The target is an integrative and conjugative element protein (TIGR02256 family) from Bacillota, possibly a single domain of it.

Target sequence: MDYYCENLMIFSIDEIVYQKWTSYIHNYNFEIESGGIIVGKLNPAEKQVIATDITEPQKEDKCTNNAYKRAECGHQEIMDNLWKESGFVKTYIGEWHTHNQRMPHPSWIDRRNWLQISKRKQNSEWLLFVIVGTEQIGVWSVLDGKIVKMEAHDM

Starting binder, an 88-residue minibinder: SEALAAADRMPIPPNHREFLRRLFRRLDERGFRVTAAEAYGLYAVLLDVIEIYPEPSDEVIESTAQDVMKHYPLMKAHPDFQAAARAQ

Predicted structure:
Amino acid sequence: MDYYCENLMIFSIDEIVYQKWTSYIHNYNFEIESGGIIVGKLNPAEKQVIATDITEPQKEDKCTNNAYKRAECGHQEIMDNLWKESGFVKTYIGEWHTHNQRMPHPSWIDRRNWLQISKRKQNSEWLLFVIVGTEQIGVWSVLDGKIVKMEAHDM
Amino acid sequence: SEALAAADRMPIPPNHREFLRRLFRRLDERGFRVTAAEAYGLYAVLLDVIEIYPEPSDEVIESTAQDVMKHYPLMKAHPDFQAAARAQ
């Protein structure tokens, strides 16, 4: 499943990751927000970022009815292991969480957080932010300090 | 309402004005009072979402209205809000 925005990269979602997010759509109780990090590979020659793995809530995370606040504990260990096991290819490429909305949209808080993450993270030049709603997912990135919505490529 | 009148006066693109009109109408329907000065402040802190959705669905407008009602104290405290509300 590919997402794109003109003058940015292609975001490709591996089948395993896409199935995990669609499983949330069908099976998850959205009254409590969930989330994690997105792990993937960079293909700069093709201007592509590939989501290969996600993490899910860890022990120190705070999951409430209106927020998901990720702690580093647990997620960092999973990221480190994926990095090593992949031969140092897989890296942090963004974050995901759930919204109790049919068609998900980022809150003002989400937008502030994404802008802050984009200023701090330098391992990947391109960061992707995903919200899983009750019927669909939404994909956003940050281009030149501005949040942009990426569009699904279904042809 | 004061916010709707303010939206009509702002020197902003037509699609931005339409977003604000739809938003303030939803807030009015829910009894959420926005002054004229606060309308300028809200435009400043919501410009990002307005630019993300140049042709917003009803769901985007509703989500934004809920976002405003939930986070209003934080939005009002933001420097961009305060500067815009004061400069009107």
């Amino acid at each position: 499943m590919d997402y794109y925005c003109e003058n940015l990269m292609i975001f490709s979602i591996d089948e395993i990751v896409y199935q995990k997010w669609t499983s949330y759509i069908h099976n998850y109780n959205f009254e409590i927000e969930s989330g994690g990090i997105i792990v993937g590979k960079l293909n700069p020659a093709e201007k592509q970022v590939i989501a290969t793995d996600i993490t899910e809530p860890q022990k120190e995370d705070k999951c409430t009815n209106n927020a998901y606040k990720r702690a580093e504990c647990g997620h960092q260990e999973i990221m480190d292991n994926l990095w090593k096991e992949s031969g140092f290819v897989k890296t942090y490429i963004g974050e995901w969480h759930t919204h109790n909305q049919r068609m998900p949209h980022p809150s003002w808080i989400d937008r502030r957080n994404w802008l802050q993450i984009s200023k701090r993270k330098q391992n990947s030049e391109w960061l992707l932010f995903v919200i899983v709603g009750t019927e669909q997912i939404g994909v956003w990135s940050v281009l030149d300090g501005k949040i942009v919505k990426m569009e699904a490529h279904d042809m | 309402s004061e916010a709707l009148a303010a939206a009509d006066r702002m020197p902003i693109p037509p699609n931005h004005r339409e977003f604000l009109r739809r938003l303030f109408r939803r807030l009015d329907e829910r009894g959420f009072r926005v002054t004229a000065a606060e309308a300028y402040g809200l435009y400043a802190v919501l410009l990002d979402v307005i630019e993300i959705y140049p042709e917003p669905s009803d769901e985007v407008i509703e989500s934004t209205a809920q976002d405003v009602m939930k986070h209003y104290p934080l939005m009002k405290a933001h420097p961009d809000f305060q500067a815009a509300a004061r400069a009107q």

Every structure and binding effect described here is predicted by computer rather than measured.

## Trial 1: Positions 48 and 59

How does D48E+E59Q alter the way the binder recognises the target? Predicted recognition worsens sharply. In the starting binder, D48 in helix 3 lies against the target's R111 and forms a salt bridge with it, while E59 in helix 4 pairs with the target's R102. The substitutions lengthen one acid and neutralise the other. The variant cannot be placed on the target with confidence, and either change could be responsible. The starting design stays.

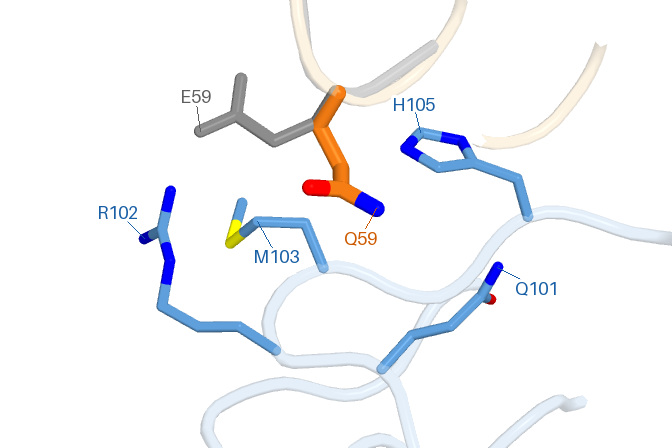
E59Q near the target's Q101, R102, M103 and H105, with the variant laid onto the earlier pose, the old side chain gray, the new one orange and target residues blue. The close-ups each come from a single predicted structure, whose polar contacts are dashed; a bond that most other predictions lack is treated as absent in the text.

## Trial 2: Positions 45 and 63

After V45L+S63A, how well does this binder bind? Probably better than before. V45 in helix 3 only grazes the target's W108 and R111, whereas the longer leucine settles against W108. In helix 4, A63 gives up serine's hydrogen bond to the target's Q101 but still rests on H105. Better nonpolar cover for the tryptophan may explain the gain, as may alanine's preference for helices. Both substitutions carry forward in the best design so far.

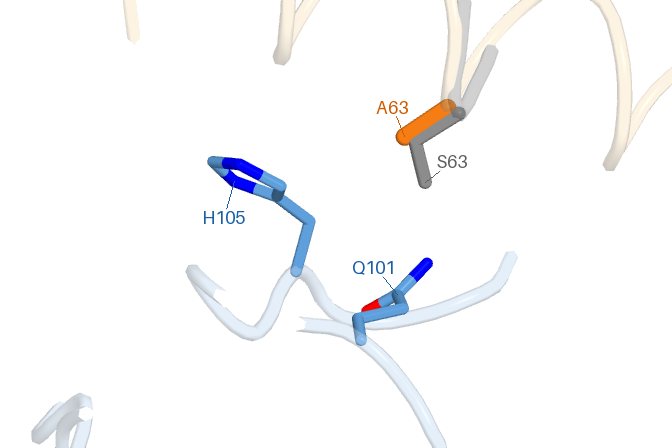
S63A beside the target's Q101 and H105.

## Trial 3: Position 48

Where does the D48N variant land relative to the best design so far? Far below it, by prediction. Asparagine is nearly the size of aspartate but has no charge, so it cannot keep the salt bridge to the target's R111. No reliable binding arrangement emerges. Since nothing else changes, this suggests that the negative charge at 48 matters greatly, and D48 stays.

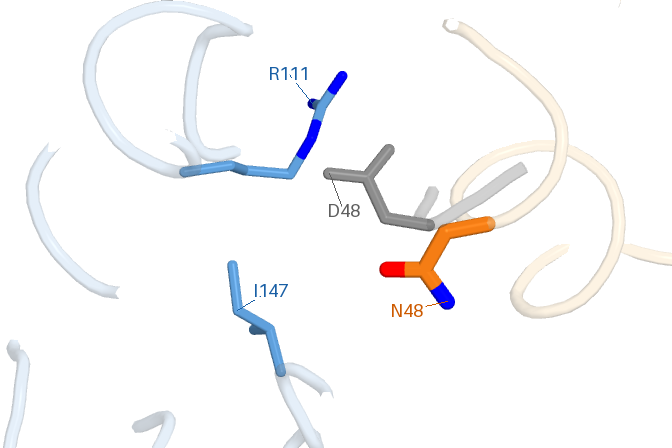
D48N with the target's R111 and I147.

## Trial 4: Position 60

Would V60F hurt the binder's grip on the target? Yes, it is expected to weaken binding. Like valine, phenylalanine at this helix 4 position leans on the target's H105. But the binder's A63 loses touch with that histidine, D67 loses its salt bridge to R111, and L74 leaves W108. The larger ring may be nudging the whole helix off its seat, so valine is kept.

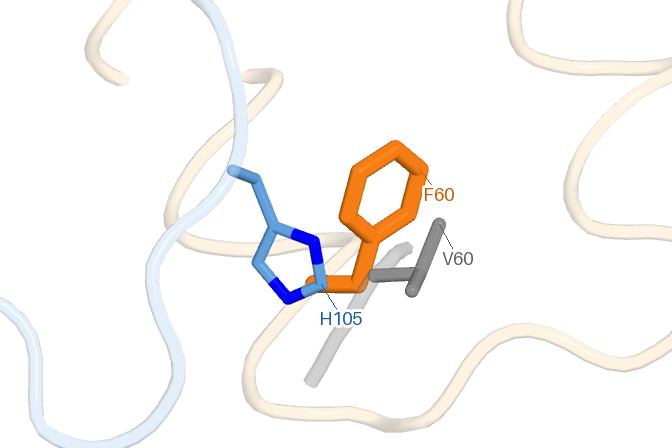
V60F next to the target's H105.

## Trial 5: Positions 48 and 52

How does D48E+I52F alter recognition of the target? It is predicted to become much worse. The binder's I52, in helix 3, normally meets I147 on a target strand, and here it becomes a bulky ring while the acid facing R111 grows longer. The resulting complex is too uncertain to read contacts from. D48E has now appeared in two poor variants, which casts suspicion on it without clearing I52F. Neither is kept.

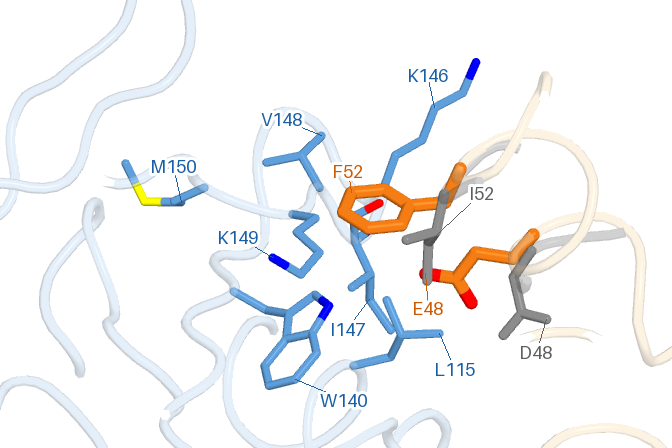
I52F+D48E laid onto the earlier pose, near target residues including L115, W140, K146, I147 and K149.

## Trial 6: Positions 67 and 70

With D67S+K70N in place, how well does the binder bind? Probably far less well than before. D67 in helix 4 sits against the target's S107 and W108, hydrogen-bonds to the W108 backbone and forms a salt bridge with R111. The binder's K70 touches the target's N66 and hydrogen-bonds to its backbone. Both replacements are shorter and uncharged, and no dependable pose is found. Losing D67 is a plausible cause, though the pair is not separated. Both are dropped.

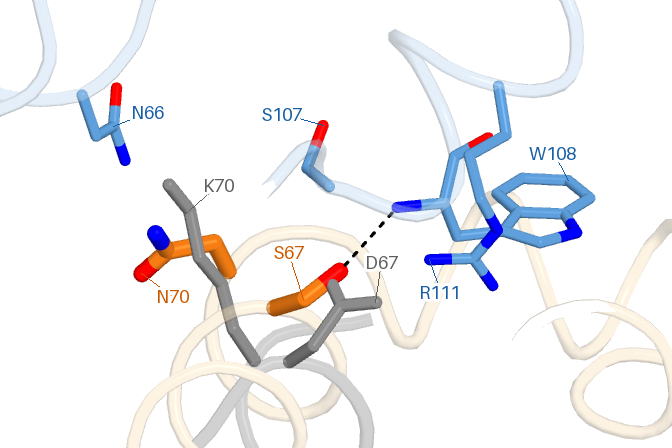
D67S+K70N with the target's N66, S107, W108 and R111.

## Trial 7: Position 49

Where does V49Y stand against the best design so far? It is predicted to fall far below it. Tyrosine at this helix 3 position lies along the target's R111, as valine does. However, the binder's D48 no longer nestles against that arginine, and V60 loses H105. A large, rigid ring seems to keep its own contact at the expense of others, and the substitution is set aside.

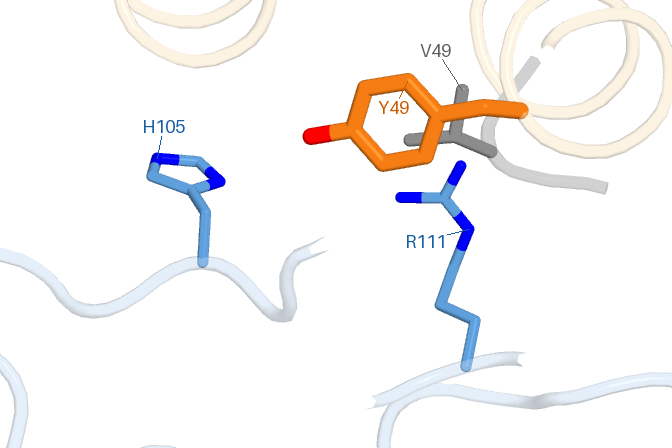
V49Y with the target's H105 and R111.

## Trial 8: Positions 46 and 53

Would L46K+Y53R loosen the binder's grip? Yes, the prediction is for much weaker binding. L46 in helix 3 only brushes the target's R111. Y53, in the loop after that helix, hydrogen-bonds to the target's H105 and rests against H105 and K149. The variant has no trustworthy placement. It brings positive charges near an already positive arginine and lysine, and it removes the tyrosine ring, any of which could do harm. Neither change is kept.

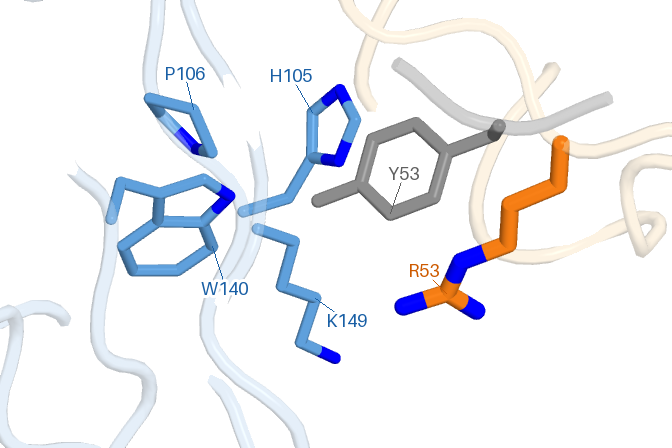
Y53R among the target's H105, P106, W140 and K149.

## Trial 9: Positions 53 and 74

What does Y53S+L74Y do to recognition? Predicted recognition deteriorates greatly. Serine keeps a hydroxyl but lacks tyrosine's reach, and holds no lasting contact with the target. In helix 4, L74 lies against the target's W108, whereas Y74 only skims W108 and I109. The binder's I52 also loses I147, and K70 loses its hydrogen bond to N66. With both substituted sites weakened, the blame cannot be assigned, and the pair is dropped.

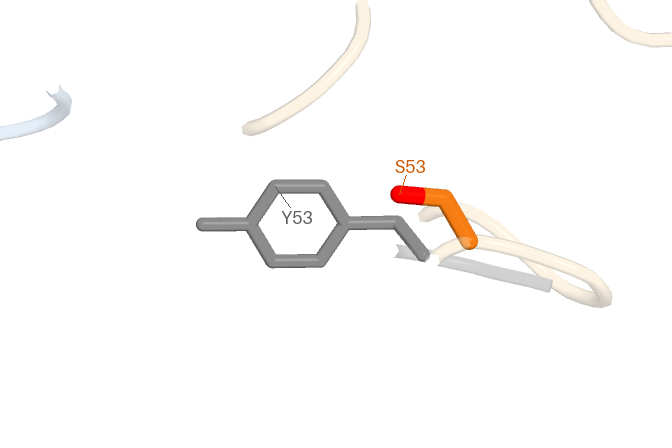
Y53S, with the old binder laid onto the new pose and no target residue close enough to draw.

## Trial 10: Positions 45 and 48

After L45I+D48W, how well does this binder bind? Probably less well than before. Tryptophan at 48 spreads across the target's P106, S107, W108 and R111, but cannot form aspartate's salt bridge. Isoleucine at 45 hardly reaches W108. Elsewhere, the binder's V49 leaves R111, D67 loses its own salt bridge to R111, and K70 loses its hydrogen bond to N66. The broader contact at 48 apparently does not repay these losses, so L45 and D48 stay.

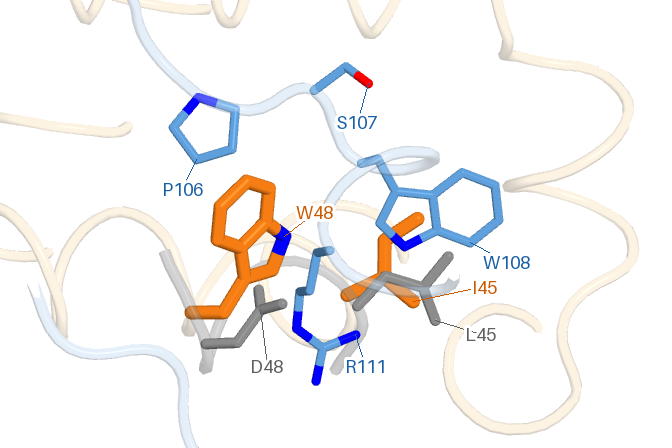
D48W+L45I with the target's P106, S107, W108 and R111.

## Trial 11: Position 59

Where does the E59D variant land relative to the best design so far? Above it, according to the prediction. E59 forms a salt bridge with the target's R102 and, in this design, also touches M103. The shorter aspartate keeps the salt bridge and gives up the methionine contact. The contacts alone do not explain the gain, though a less flexible side chain may cost less to hold in place. E59D carries forward.

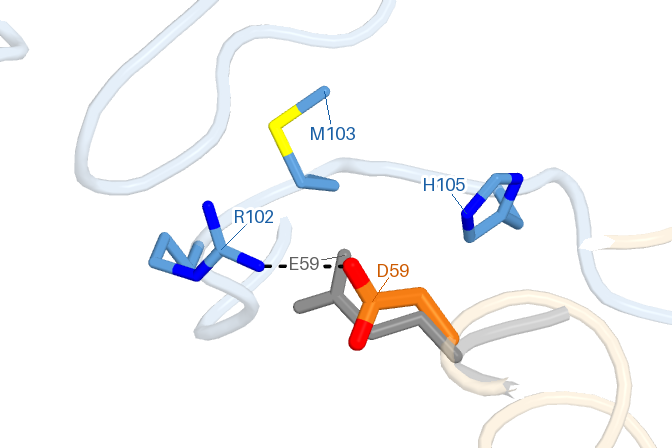
E59D beside the target's R102, M103 and H105.

## Trial 12: Positions 46 and 48

Would L46I+D48N hurt the binder's hold on the target? Yes, it should weaken binding greatly. Isoleucine at 46 stays at the fringe of the target's R111, just as leucine does. N48 loses the salt bridge and makes only glancing contact with R111 and I147. Because D48N alone has a similar effect in trial 3, the missing charge is the likely cause. Both are discarded.

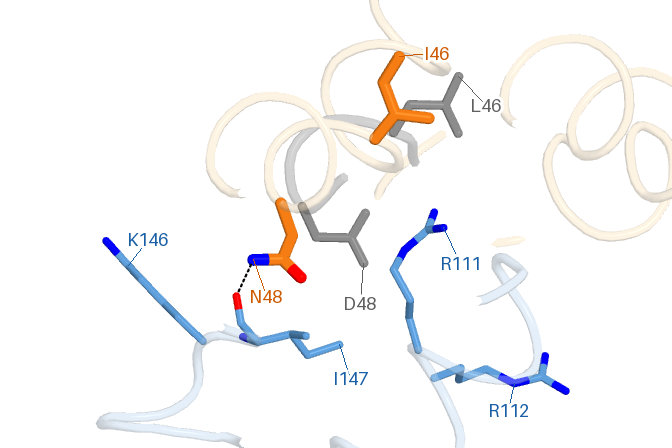
D48N+L46I with the target's R111, R112, K146 and I147.

## Trial 13: Positions 46 and 49

How does L46N+V49Q alter the way the binder recognises the target? Predicted recognition improves. Where leucine hardly meets the target's R111, N46 hydrogen-bonds to it. Q49 preserves valine's close contact with that arginine and adds a hydrogen bond. Amide oxygens are good acceptors for arginine, and these side chains are slimmer than the tyrosine tried at 49 and lack the positive charge tried at 46. That may explain the gain, which belongs to the pair. Both join the best design so far.

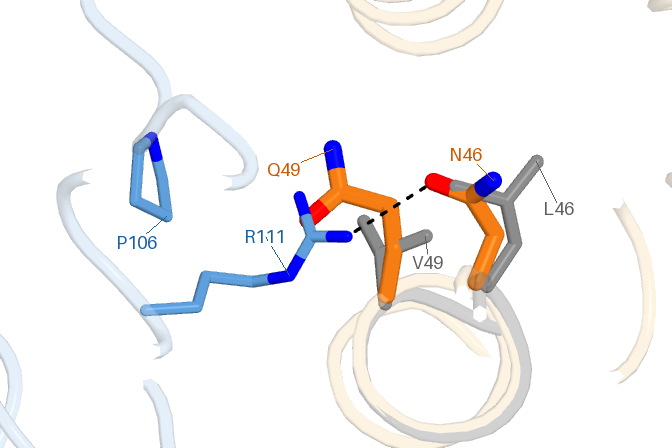
V49Q+L46N with the target's P106 and R111.

## Trial 14: Positions 45 and 75

After L45Y+M75Q, how well does the binder bind? Probably much less well than before. L45 from helix 3 and M75 from helix 4 both press against the target's W108. One becomes larger and the other more polar, and the binder's position on the target becomes uncertain. Crowding or poorer nonpolar cover of the tryptophan could each account for this. Leucine and methionine stay.

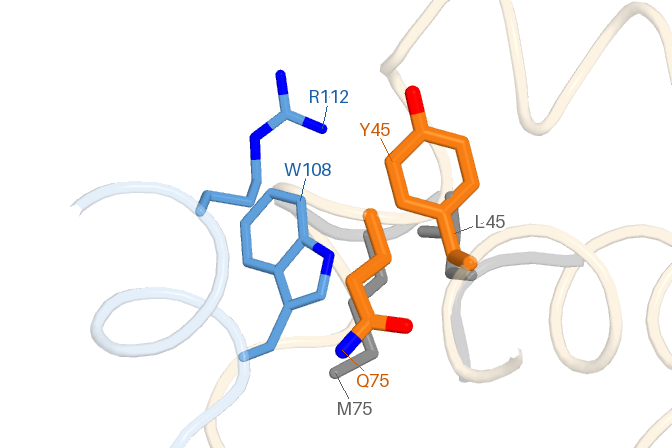
L45Y+M75Q with the target's W108 and R112.

## Trial 15: Position 71

Where does H71N stand relative to the best design so far? About on par in predicted binding. Histidine at this helix 4 position rests against the target's I109, and asparagine does the same. The contact apparently does not require a ring. With no clear gain, H71 is retained.

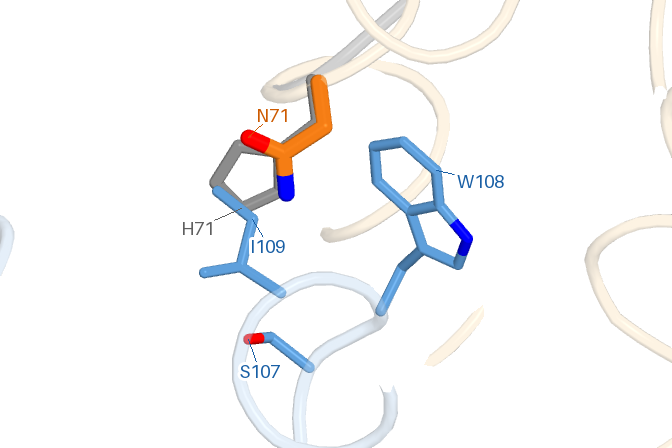
H71N with the target's S107, W108 and I109.

## Trial 16: Positions 53 and 75

Would Y53T+M75I weaken the binder's grip? Yes, and by a large predicted margin. Threonine, like serine earlier, has no stable contact with the target, so the links to H105 and K149 disappear. I75 still meets the target's W108, but the binder's L74 no longer does, I52 loses I147, and D67 loses its salt bridge to R111. Every variant lacking Y53 has fared poorly, which points to the tyrosine, although each carries another change. This pair is dropped.

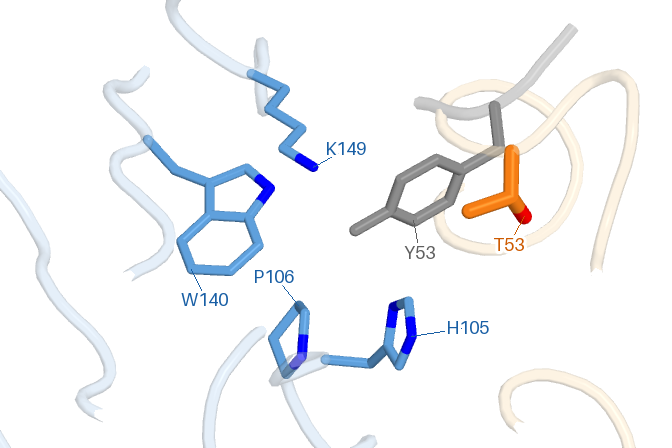
Y53T with the target's H105, P106, W140 and K149.

## Trial 17: Positions 48 and 59

How does D48E+D59E change recognition? It worsens markedly in the prediction. E48 keeps its charge yet makes no consistent target contact. Position 59 is marginal either way: D59 now only grazes the target's M103 and H105, and E59 grazes R102 and M103. The binder shifts, with Q49 leaving R111 for L115, I50 meeting R111, E51 meeting K146, and I52 losing I147. Side-chain length at 48 probably matters as well as charge, though undoing E59D may contribute. Neither change is kept.

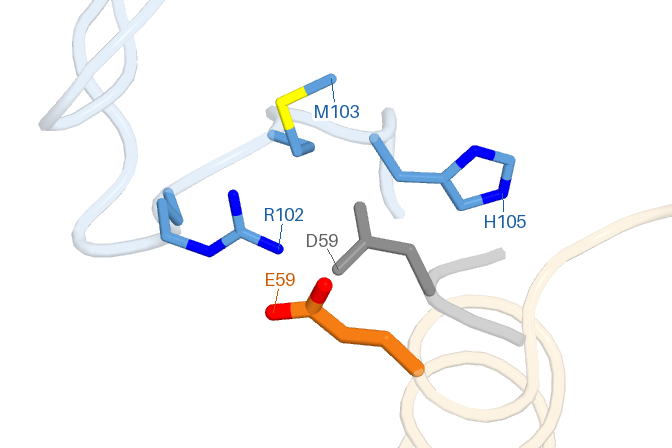
D59E near the target's R102, M103 and H105.

## What the target wants

The best design overall comes from trial 13 and carries V45L+L46N+V49Q+E59D+S63A. It is predicted to bind far better than the starting design, with a confidently modelled interface.

Final sequence: SEALAAADRMPIPPNHREFLRRLFRRLDERGFRVTAAEAYGLYALNLDQIEIYPEPSDDVIEATAQDVMKHYPLMKAHPDFQAAARAQ

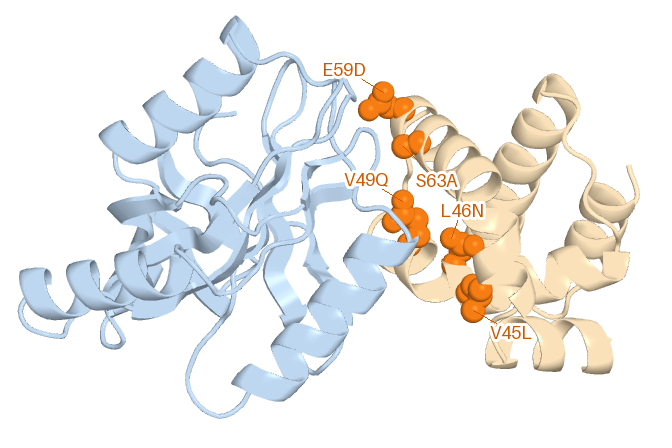
The whole final complex, with the target pale blue, the binder pale orange and side chains that differ from the start as orange spheres.

The predictions favor surrounding the target's R111 with acids and hydrogen-bond acceptors: aspartates at binder positions 48 and 67, asparagine at 46 and glutamine at 49. The evidence is strongest for D48, since every variant replacing it falls behind, even those that keep its charge.

Around the target's W108, they favor the nonpolar L45, L74 and M75, with H78 alongside. At the target's H105, they favor Y53, which also reaches K149, backed by the compact V60 and A63. The binder's I52 covers I147, and K70 touches N66. Position 71 accepts histidine or asparagine against I109, and aspartate is preferred to glutamate at 59, although it makes no firm contact in the final model.

The predictions argue against aromatic rings at 49 and 60. Less directly, because these changes come in pairs, they also discourage new rings at 45, 48, 52 and 74, small side chains at 53, loss of the acid at 67, and positive charges facing the target's R111 and K149.